# Fitting a Helical Minibinder to an AraC Family Regulator

The site on this AraC family transcriptional regulator from Mucilaginibacter posed a mixed chemical problem: a patch of aromatic and other nonpolar side chains lay among charged and polar ones. A binder had to cover the greasy surface while accommodating the charges around it. All structures and binding effects described here were computed, and none was measured.

Target sequence: MQYTLADQEKFYVAGIAVKTINKNDQSSKDIGSLWERFMSENIREKIPGKLSNDIYCVYTDYESDHNDWYRAVIGCRIEEPQINTGLFMALVPDGSYRMYKPEGEFPQCVAGTWRHIWENCSGRQYIADYDLYKAGANSFEETETEIYVGVV

Starting binder, 70 residues: SEEELKKLEEELEQLNFYLMAVTIVADQYFNSQGDGADEEEKEGFEKLFKELKEKHKKIKKKYDELKAKQ

The predicted pose of the binder on its target:
Amino acid sequence: MQYTLADQEKFYVAGIAVKTINKNDQSSKDIGSLWERFMSENIREKIPGKLSNDIYCVYTDYESDHNDWYRAVIGCRIEEPQINTGLFMALVPDGSYRMYKPEGEFPQCVAGTWRHIWENCSGRQYIADYDLYKAGANSFEETETEIYVGVV
Amino acid sequence: SEEELKKLEEELEQLNFYLMAVTIVADQYFNSQGDGADEEEKEGFEKLFKELKEKHKKIKKKYDELKAKQ
């Protein structure tokens, strides 16, 4: 699987969050529940100052690596951090990222790409990583998706 | 009209978001190892998906017909 290197400036994502771990299906349940809440409570429509309808799922606050506790945040990119919104504010720091374009059928291609990353990507920083689901597809099956992994 | 096309585009975008989200939720619940998903919950997501897809199809048809007249 190919990747592109990207140097990025920091940005912020506002949304809702859960602390989870990739063991015994816990992250599948917790992140699934987070997506369900994001949809059912119309969180996307309630994010003040959002720059687009693109959806970010940020993985951050790692205790160590992908085998330990971390935080998942589902939200939208915002211009600047805000207070008193009731939303969680995630920082995606400036730095170098590997960008992957998932191959295969949506949404299974996303999990497949992460499996490749866990097995093959060395030099991960474990500060902040994210899935980007771009708005504007003609159908949801054609959702343009990118995965960014922070690297040294 | 241009205004009507914009409203239909916005509606289609929102339906695509809901369809995308439902699909992700279903993938998380039903492809997890040791699947503990409630059958009622699974059935509820399948019903919601079908309803959203039918609505998207209707709105897409309206959009395409109106755009062809532009």
């Amino acid at each position: 699987m190919q990747y592109t290197l990207a140097d990025q400036e920091k940005f912020y994502v506002a949304g809702i969050a859960v602390k989870t771990i990739n063991k015994n299906d816990q992250s599948s349940k917790d992140i699934g529940s987070l997506w369900e809440r994001f949809m059912s409570e119309n969180i996307r429509e309630k994010i003040p100052g959002k720059l687009s309808n693109d959806i970010y799922c940020v993985y951050t606050d790692y205790e160590s690596d992908h085998n330990d506790w971390y935080r998942a945040v589902i939200g939208c990119r915002i211009e600047e951090p805000q207070i008193n919104t009731g939303l969680f504010m995630a920082l995606v720091p400036d730095g170098s990222y590997r960008m992957y374009k998932p191959e295969g059928e949506f949404p299974q291609c996303v999990a497949g790409t992460w499996r490749h990353i866990w097995e093959n990507c060395s030099g991960r920083q474990y500060i902040a990583d994210y899935d980007l689901y771009k708005a504007g597809a003609n159908s949801f099956e054609e959702t343009e998706t990118e995965i960014y992994v922070g690297v040294v | 009209s241009e205004e009507e096309l914009k409203k239909l585009e916005e509606e289609l975008e929102q339906l695509n978001f809901y369809l995308m989200a439902v699909t992700i939720v279903a993938d998380q619940y039903f492809n997890s190892q040791g699947d503990g998903a409630d059958e009622e919950e699974k059935e509820g997501f399948e019903k919601l998906f079908k309803e959203l897809k039918e609505k998207h199809k209707k709105i897409k048809k309206k959009y395409d017909e109106l755009k062809a007249k532009q």

The binder's first helix supplied most of the contacts, with support from the second. Each variant was built from and compared with the parent, meaning the best design so far.

## The region around target R44

Q14S shortened a binder glutamine that only grazed target R44 and E45. The prediction was essentially no change from the parent. Serine still brushed R44, and so peripheral a position probably had little to lose.

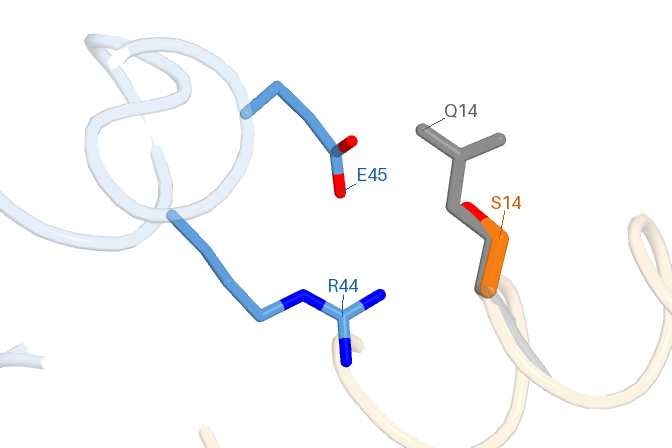
Q14S beside target R44 and E45, with the old side chain in gray, the new one in orange and target residues in blue. These views use one predicted model apiece and draw its polar contacts as dashes; the text goes by what most predictions agree on, which may be fewer bonds.

E13Q+M20W altered the binder's salt bridge to target R44 and a methionine resting on target W35, F106 and Y133. This variant was predicted to bind far less avidly than the parent. It could not be placed reliably on the target. Lost charge or crowding by tryptophan could have been responsible, but the pairing left this unresolved.

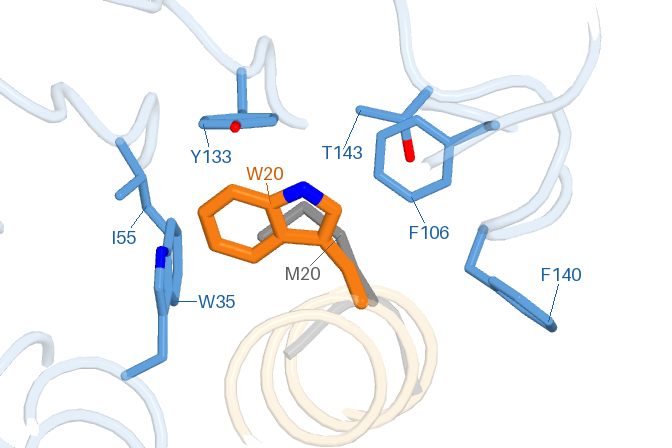
M20W laid onto the earlier design's pose, with target W35, I55, F106, Y133, F140 and T143.

F17L+M20K replaced the same methionine along with the binder phenylalanine that contacted target F38, M39, R44 and I55. With both introduced, the binder became weaker in the prediction. The pose shifted: leucine met target I55, Y133 and A135, while lysine hydrogen-bonded to the backbone of target F140, E141 and T143. Binder A21 and V22 left target M39. The new bonds apparently did not repay the disrupted nonpolar packing, though neither mutation could be blamed alone.

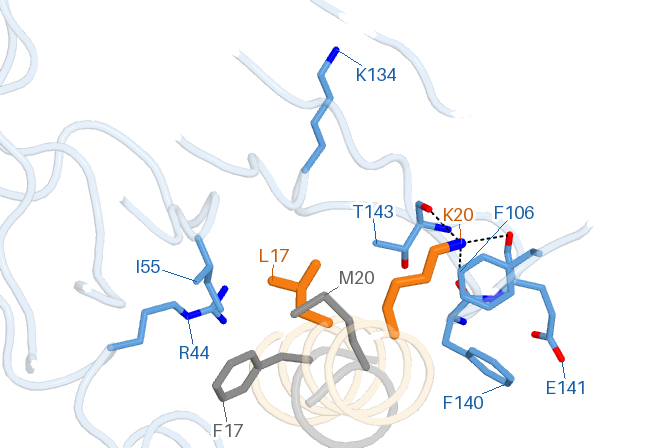
F17L+M20K with target R44, I55, F106, K134, F140, E141 and T143.

## Along the target's W35 helix

V25I added one carbon to a binder valine lying against target W35 and E36. The computed result was a gain in affinity, and this variant became the parent. Isoleucine kept both contacts and also reached target M39, suggesting that a modest extension filled spare room.

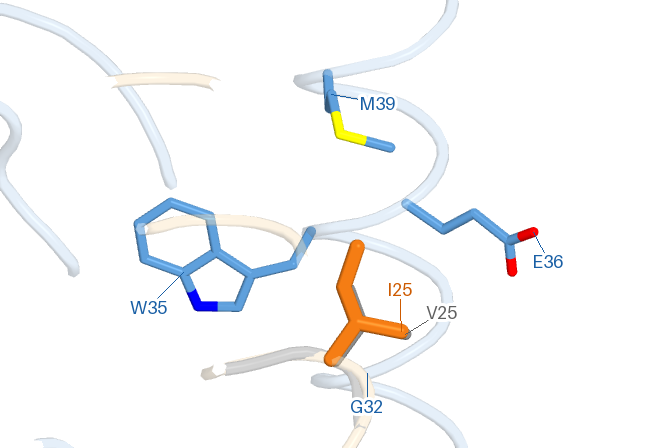
V25I with target G32, W35, E36 and M39.

L19F+I25Y put aromatic rings in place of that isoleucine and of binder L19, which touched target F140. Relative to the parent, the pair was predicted to make a much poorer binder. No dependable pose emerged. One or both rings may have been too bulky for the space.

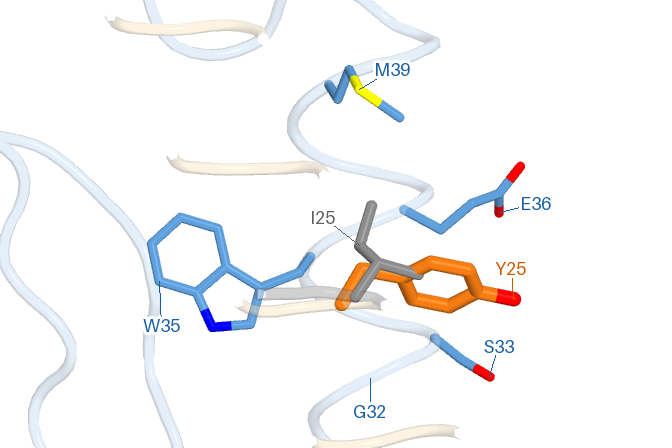
I25Y with target G32, S33, W35, E36 and M39.

## The target loop around A137

N16Y+S32H changed two polar binder residues. N16 hydrogen-bonded to the backbone of target A137 and leaned on S139, while binder S32 skimmed target D25 and S28. The prediction was a regression from the parent. Tyrosine spread across target A137 through F140 and hydrogen-bonded to T143, histidine stayed marginal, and binder M20 lost contact with target W35.

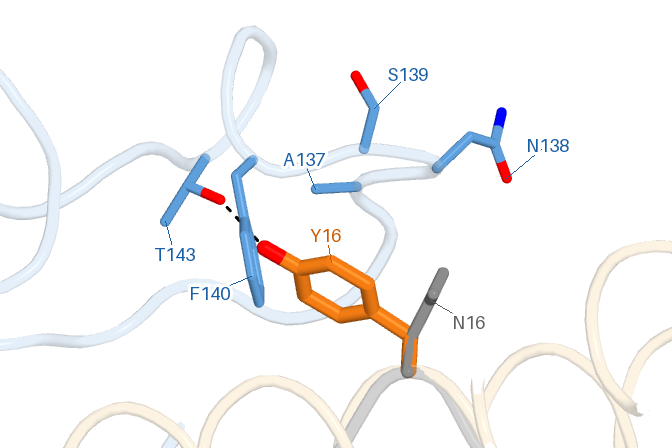
N16Y with target A137, N138, S139, F140 and T143.

N16Y was then tried alone, replacing the same loop-binding asparagine. It too was expected to bind less avidly than the parent, so histidine was not needed for a loss. Tyrosine touched target A137, F140 and T143 and hydrogen-bonded to T143, but the bond to the A137 backbone was gone. The small amide probably matched this loop better than a large ring did.

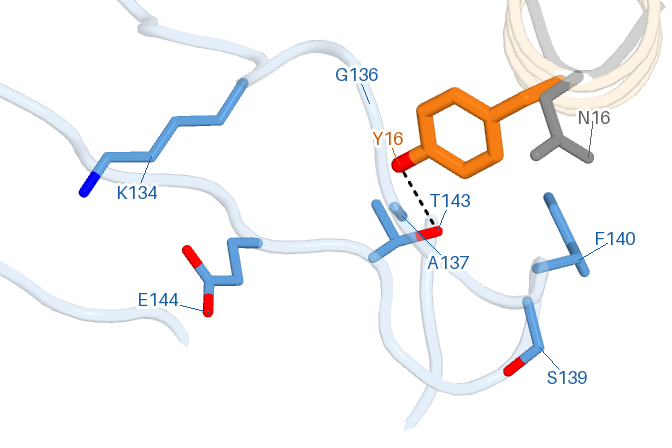
N16Y with target K134, G136, A137, S139, F140, T143 and E144.

## Binder residues facing target R44

E13D shortened the binder's acidic partner for target R44. The modelled binder became neither tighter nor weaker. Aspartate retained the salt bridge, suggesting that either length could reach the flexible arginine.

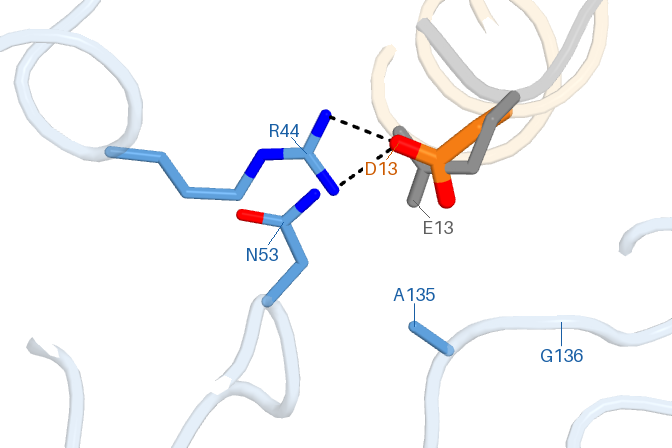
E13D with target R44, N53, A135 and G136.

F17I removed the binder ring lying against target F38, M39, R44 and I55. The computed outcome was a large loss in affinity. Isoleucine touched only target I55 and Y133, and farther along the helix, binder Q28 lost its contacts with target S28 and G32. Leucine had also failed to reach F38, M39 and R44, so the ring's length and flat face probably mattered more than hydrophobicity alone.

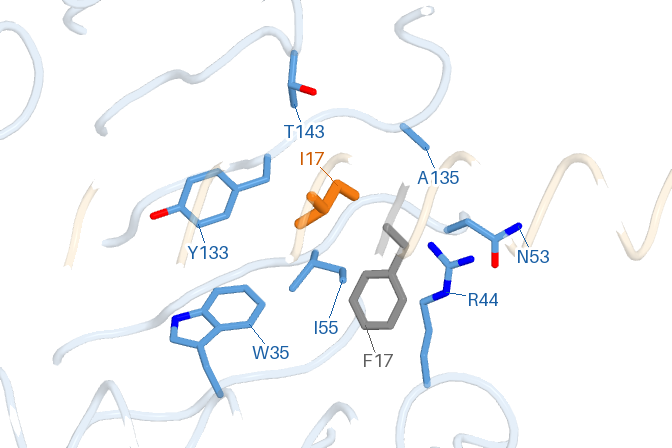
F17I with target W35, R44, N53, I55, Y133, A135 and T143.

## The rim near target P107 and E36

D27P replaced a binder aspartate resting on target P107. Relative to the parent, it was predicted to make a far poorer binder. Proline made no lasting target contact, and binder Y29 lost its contacts with target G32 and S33. Because proline lacks a backbone NH, it probably distorted the helix.

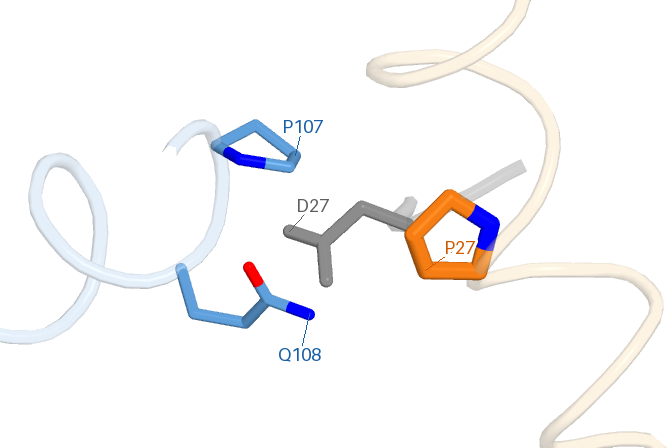
D27P with target P107 and Q108.

Q28L+Y29K changed neighboring binder residues. Q28 lay against target S28 and G32, while Y29 touched target K29 and G32 and hydrogen-bonded to E36 and the S33 backbone. The prediction was an improvement, and the pair joined V25I in the new parent. Leucine added a contact with target I31, and lysine formed a salt bridge with target E36, although binder I25 slipped off M39. Extra nonpolar packing, charge pairing or both could have explained the gain.

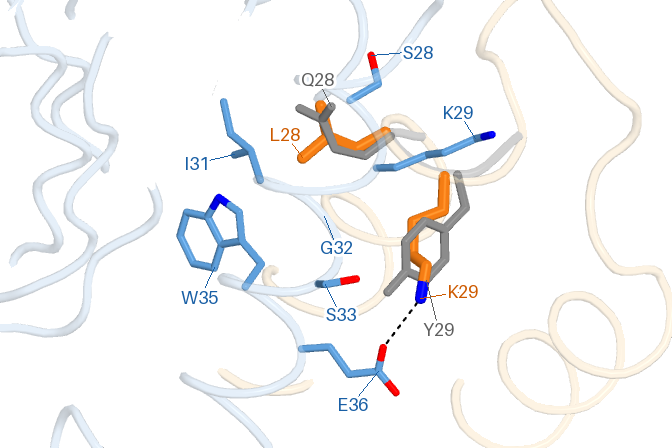
Q28L+Y29K with target S28, K29, I31, G32, S33, W35 and E36.

D27N neutralized the binder aspartate, which now touched target P107 and Q108. This variant was expected to bind about as well as the parent. Asparagine kept only the P107 contact, and binder I25 regained target M39. The negative charge appeared dispensable.

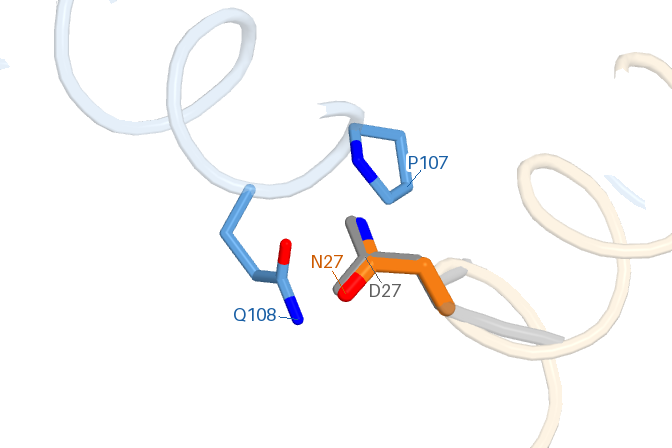
D27N with target P107 and Q108.

F45Y added a hydroxyl to a ring on the binder's second helix that rested on target E36. Predicted binding became neither tighter nor weaker. Tyrosine kept the contact and hydrogen-bonded to E36, but such a bond may merely have replaced one with water.

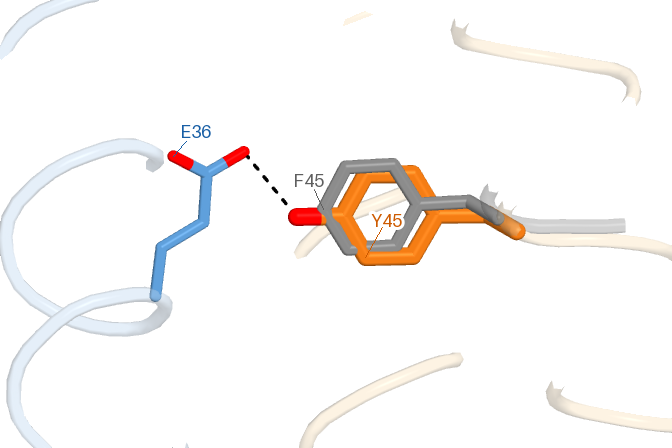
F45Y with target E36.

D27H put a ring in place of the binder aspartate beside target P107 and Q108. Computed affinity was essentially unchanged. Histidine retained both contacts, and binder I25 again reached target M39. This position seemed to accept varied polar side chains that left the helix intact.

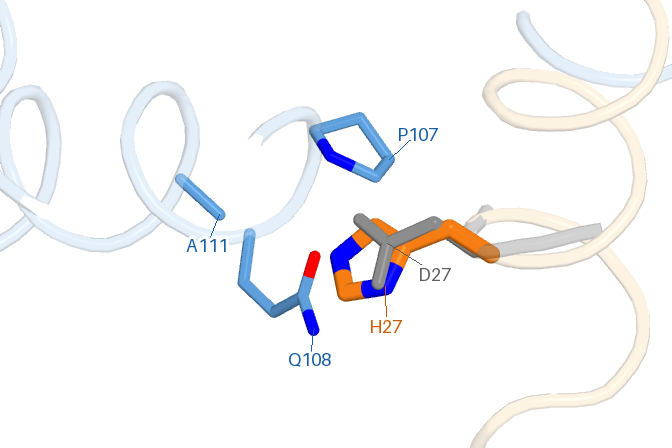
D27H with target P107, Q108 and A111.

## Around target M39, F140 and N138

A21M+T23A enlarged a binder alanine touching target M39 and trimmed a binder threonine touching target P107 and F140. The pair was predicted to make a binder equivalent to the parent. Methionine added target W35 and F38, while alanine kept both of threonine's partners. The two mutations could have been individually neutral or could have offset each other.

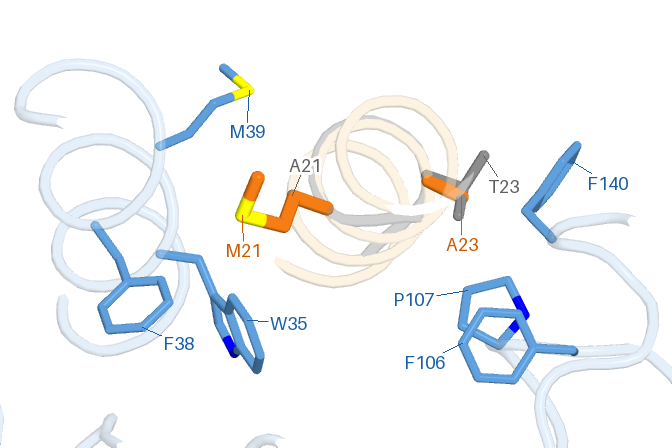
A21M+T23A with target W35, F38, M39, F106, P107 and F140.

H56F replaced a histidine on the binder's second helix that had no persistent target contact. The prediction was no real change from the parent. Phenylalanine only grazed target N138, probably too lightly to matter. A new hydrogen bond from binder N16 to the target F140 backbone brought no evident benefit.

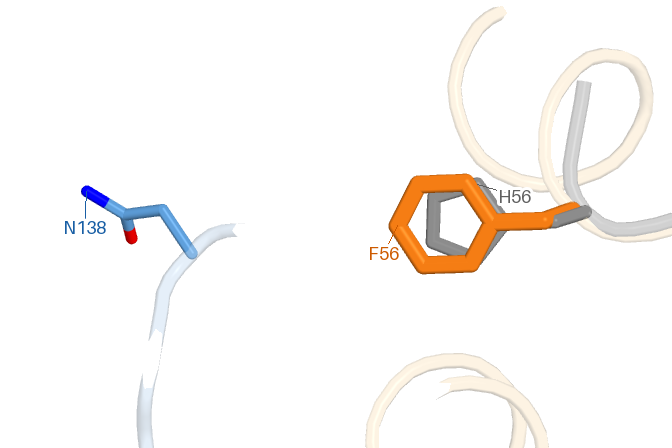
H56F with target N138.

## The salt bridge to target R44

E13D shortened the binder's partner for target R44 again, now in the parent carrying Q28L+Y29K. It was expected to bind about as well as that parent. The salt bridge persisted and binder Q14 gained a hydrogen bond to target N42. As before, either acid appeared to serve.

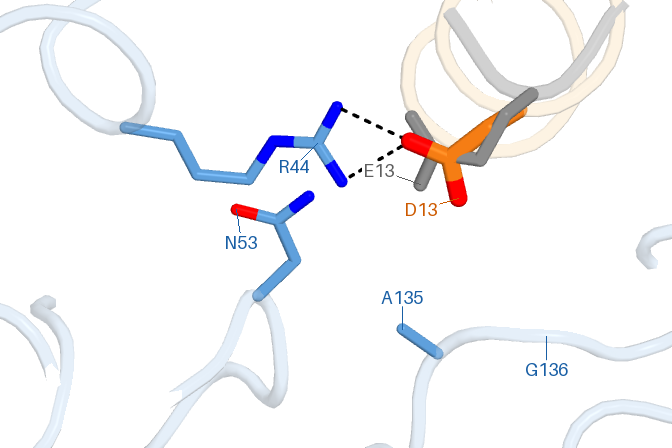
E13D with target R44, N53, A135 and G136.

## What this target wants from a binder

The best design carried V25I+Q28L+Y29K. It was predicted to bind better than the starting design, with a confidently modelled interface.

Final binder: SEEELKKLEEELEQLNFYLMAVTIIADLKFNSQGDGADEEEKEGFEKLFKELKEKHKKIKKKYDELKAKQ

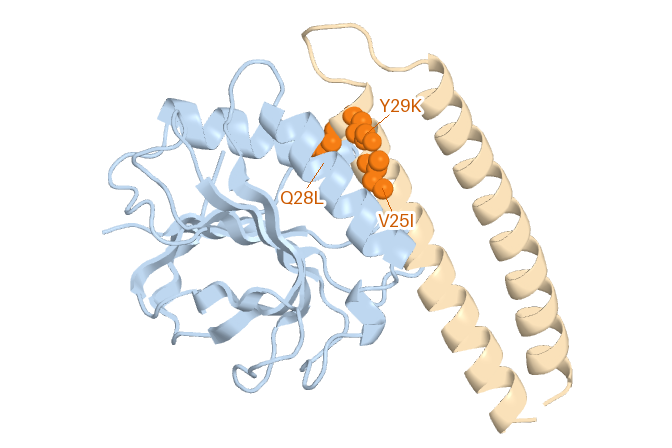
The final complex, with the target in pale blue, the binder in pale orange and the side chains that differ from the start as orange spheres.

The predictions favored a nonpolar face on the binder's first helix. Phenylalanine at 17 covered target F38, M39 and I55, and isoleucine was preferred to valine at 25, beside target W35. Binder M20 and I24 lay on target W35, F106 and Y133, although M20 was changed only in double mutants and I24 was never varied.

Around that core, the models favored asparagine over tyrosine at binder position 16, for the target A137 backbone, and accepted either acid at 13, opposite target R44. They also favored binder L28 and K29 as a pair, facing target I31 and E36. Binder positions 14, 45 and 56 tolerated the substitutions tried, as did 21 and 23 together, and 27 accepted asparagine or histidine.

The predictions argued against proline at 27 and against replacing the ring at 17 with a branched aliphatic side chain. More tentatively, they warned against tryptophan or lysine at 20 and aromatic rings at 19 or 25. Extra contacts and hydrogen bonds often brought no predicted gain, so the fit of the existing core deserved priority.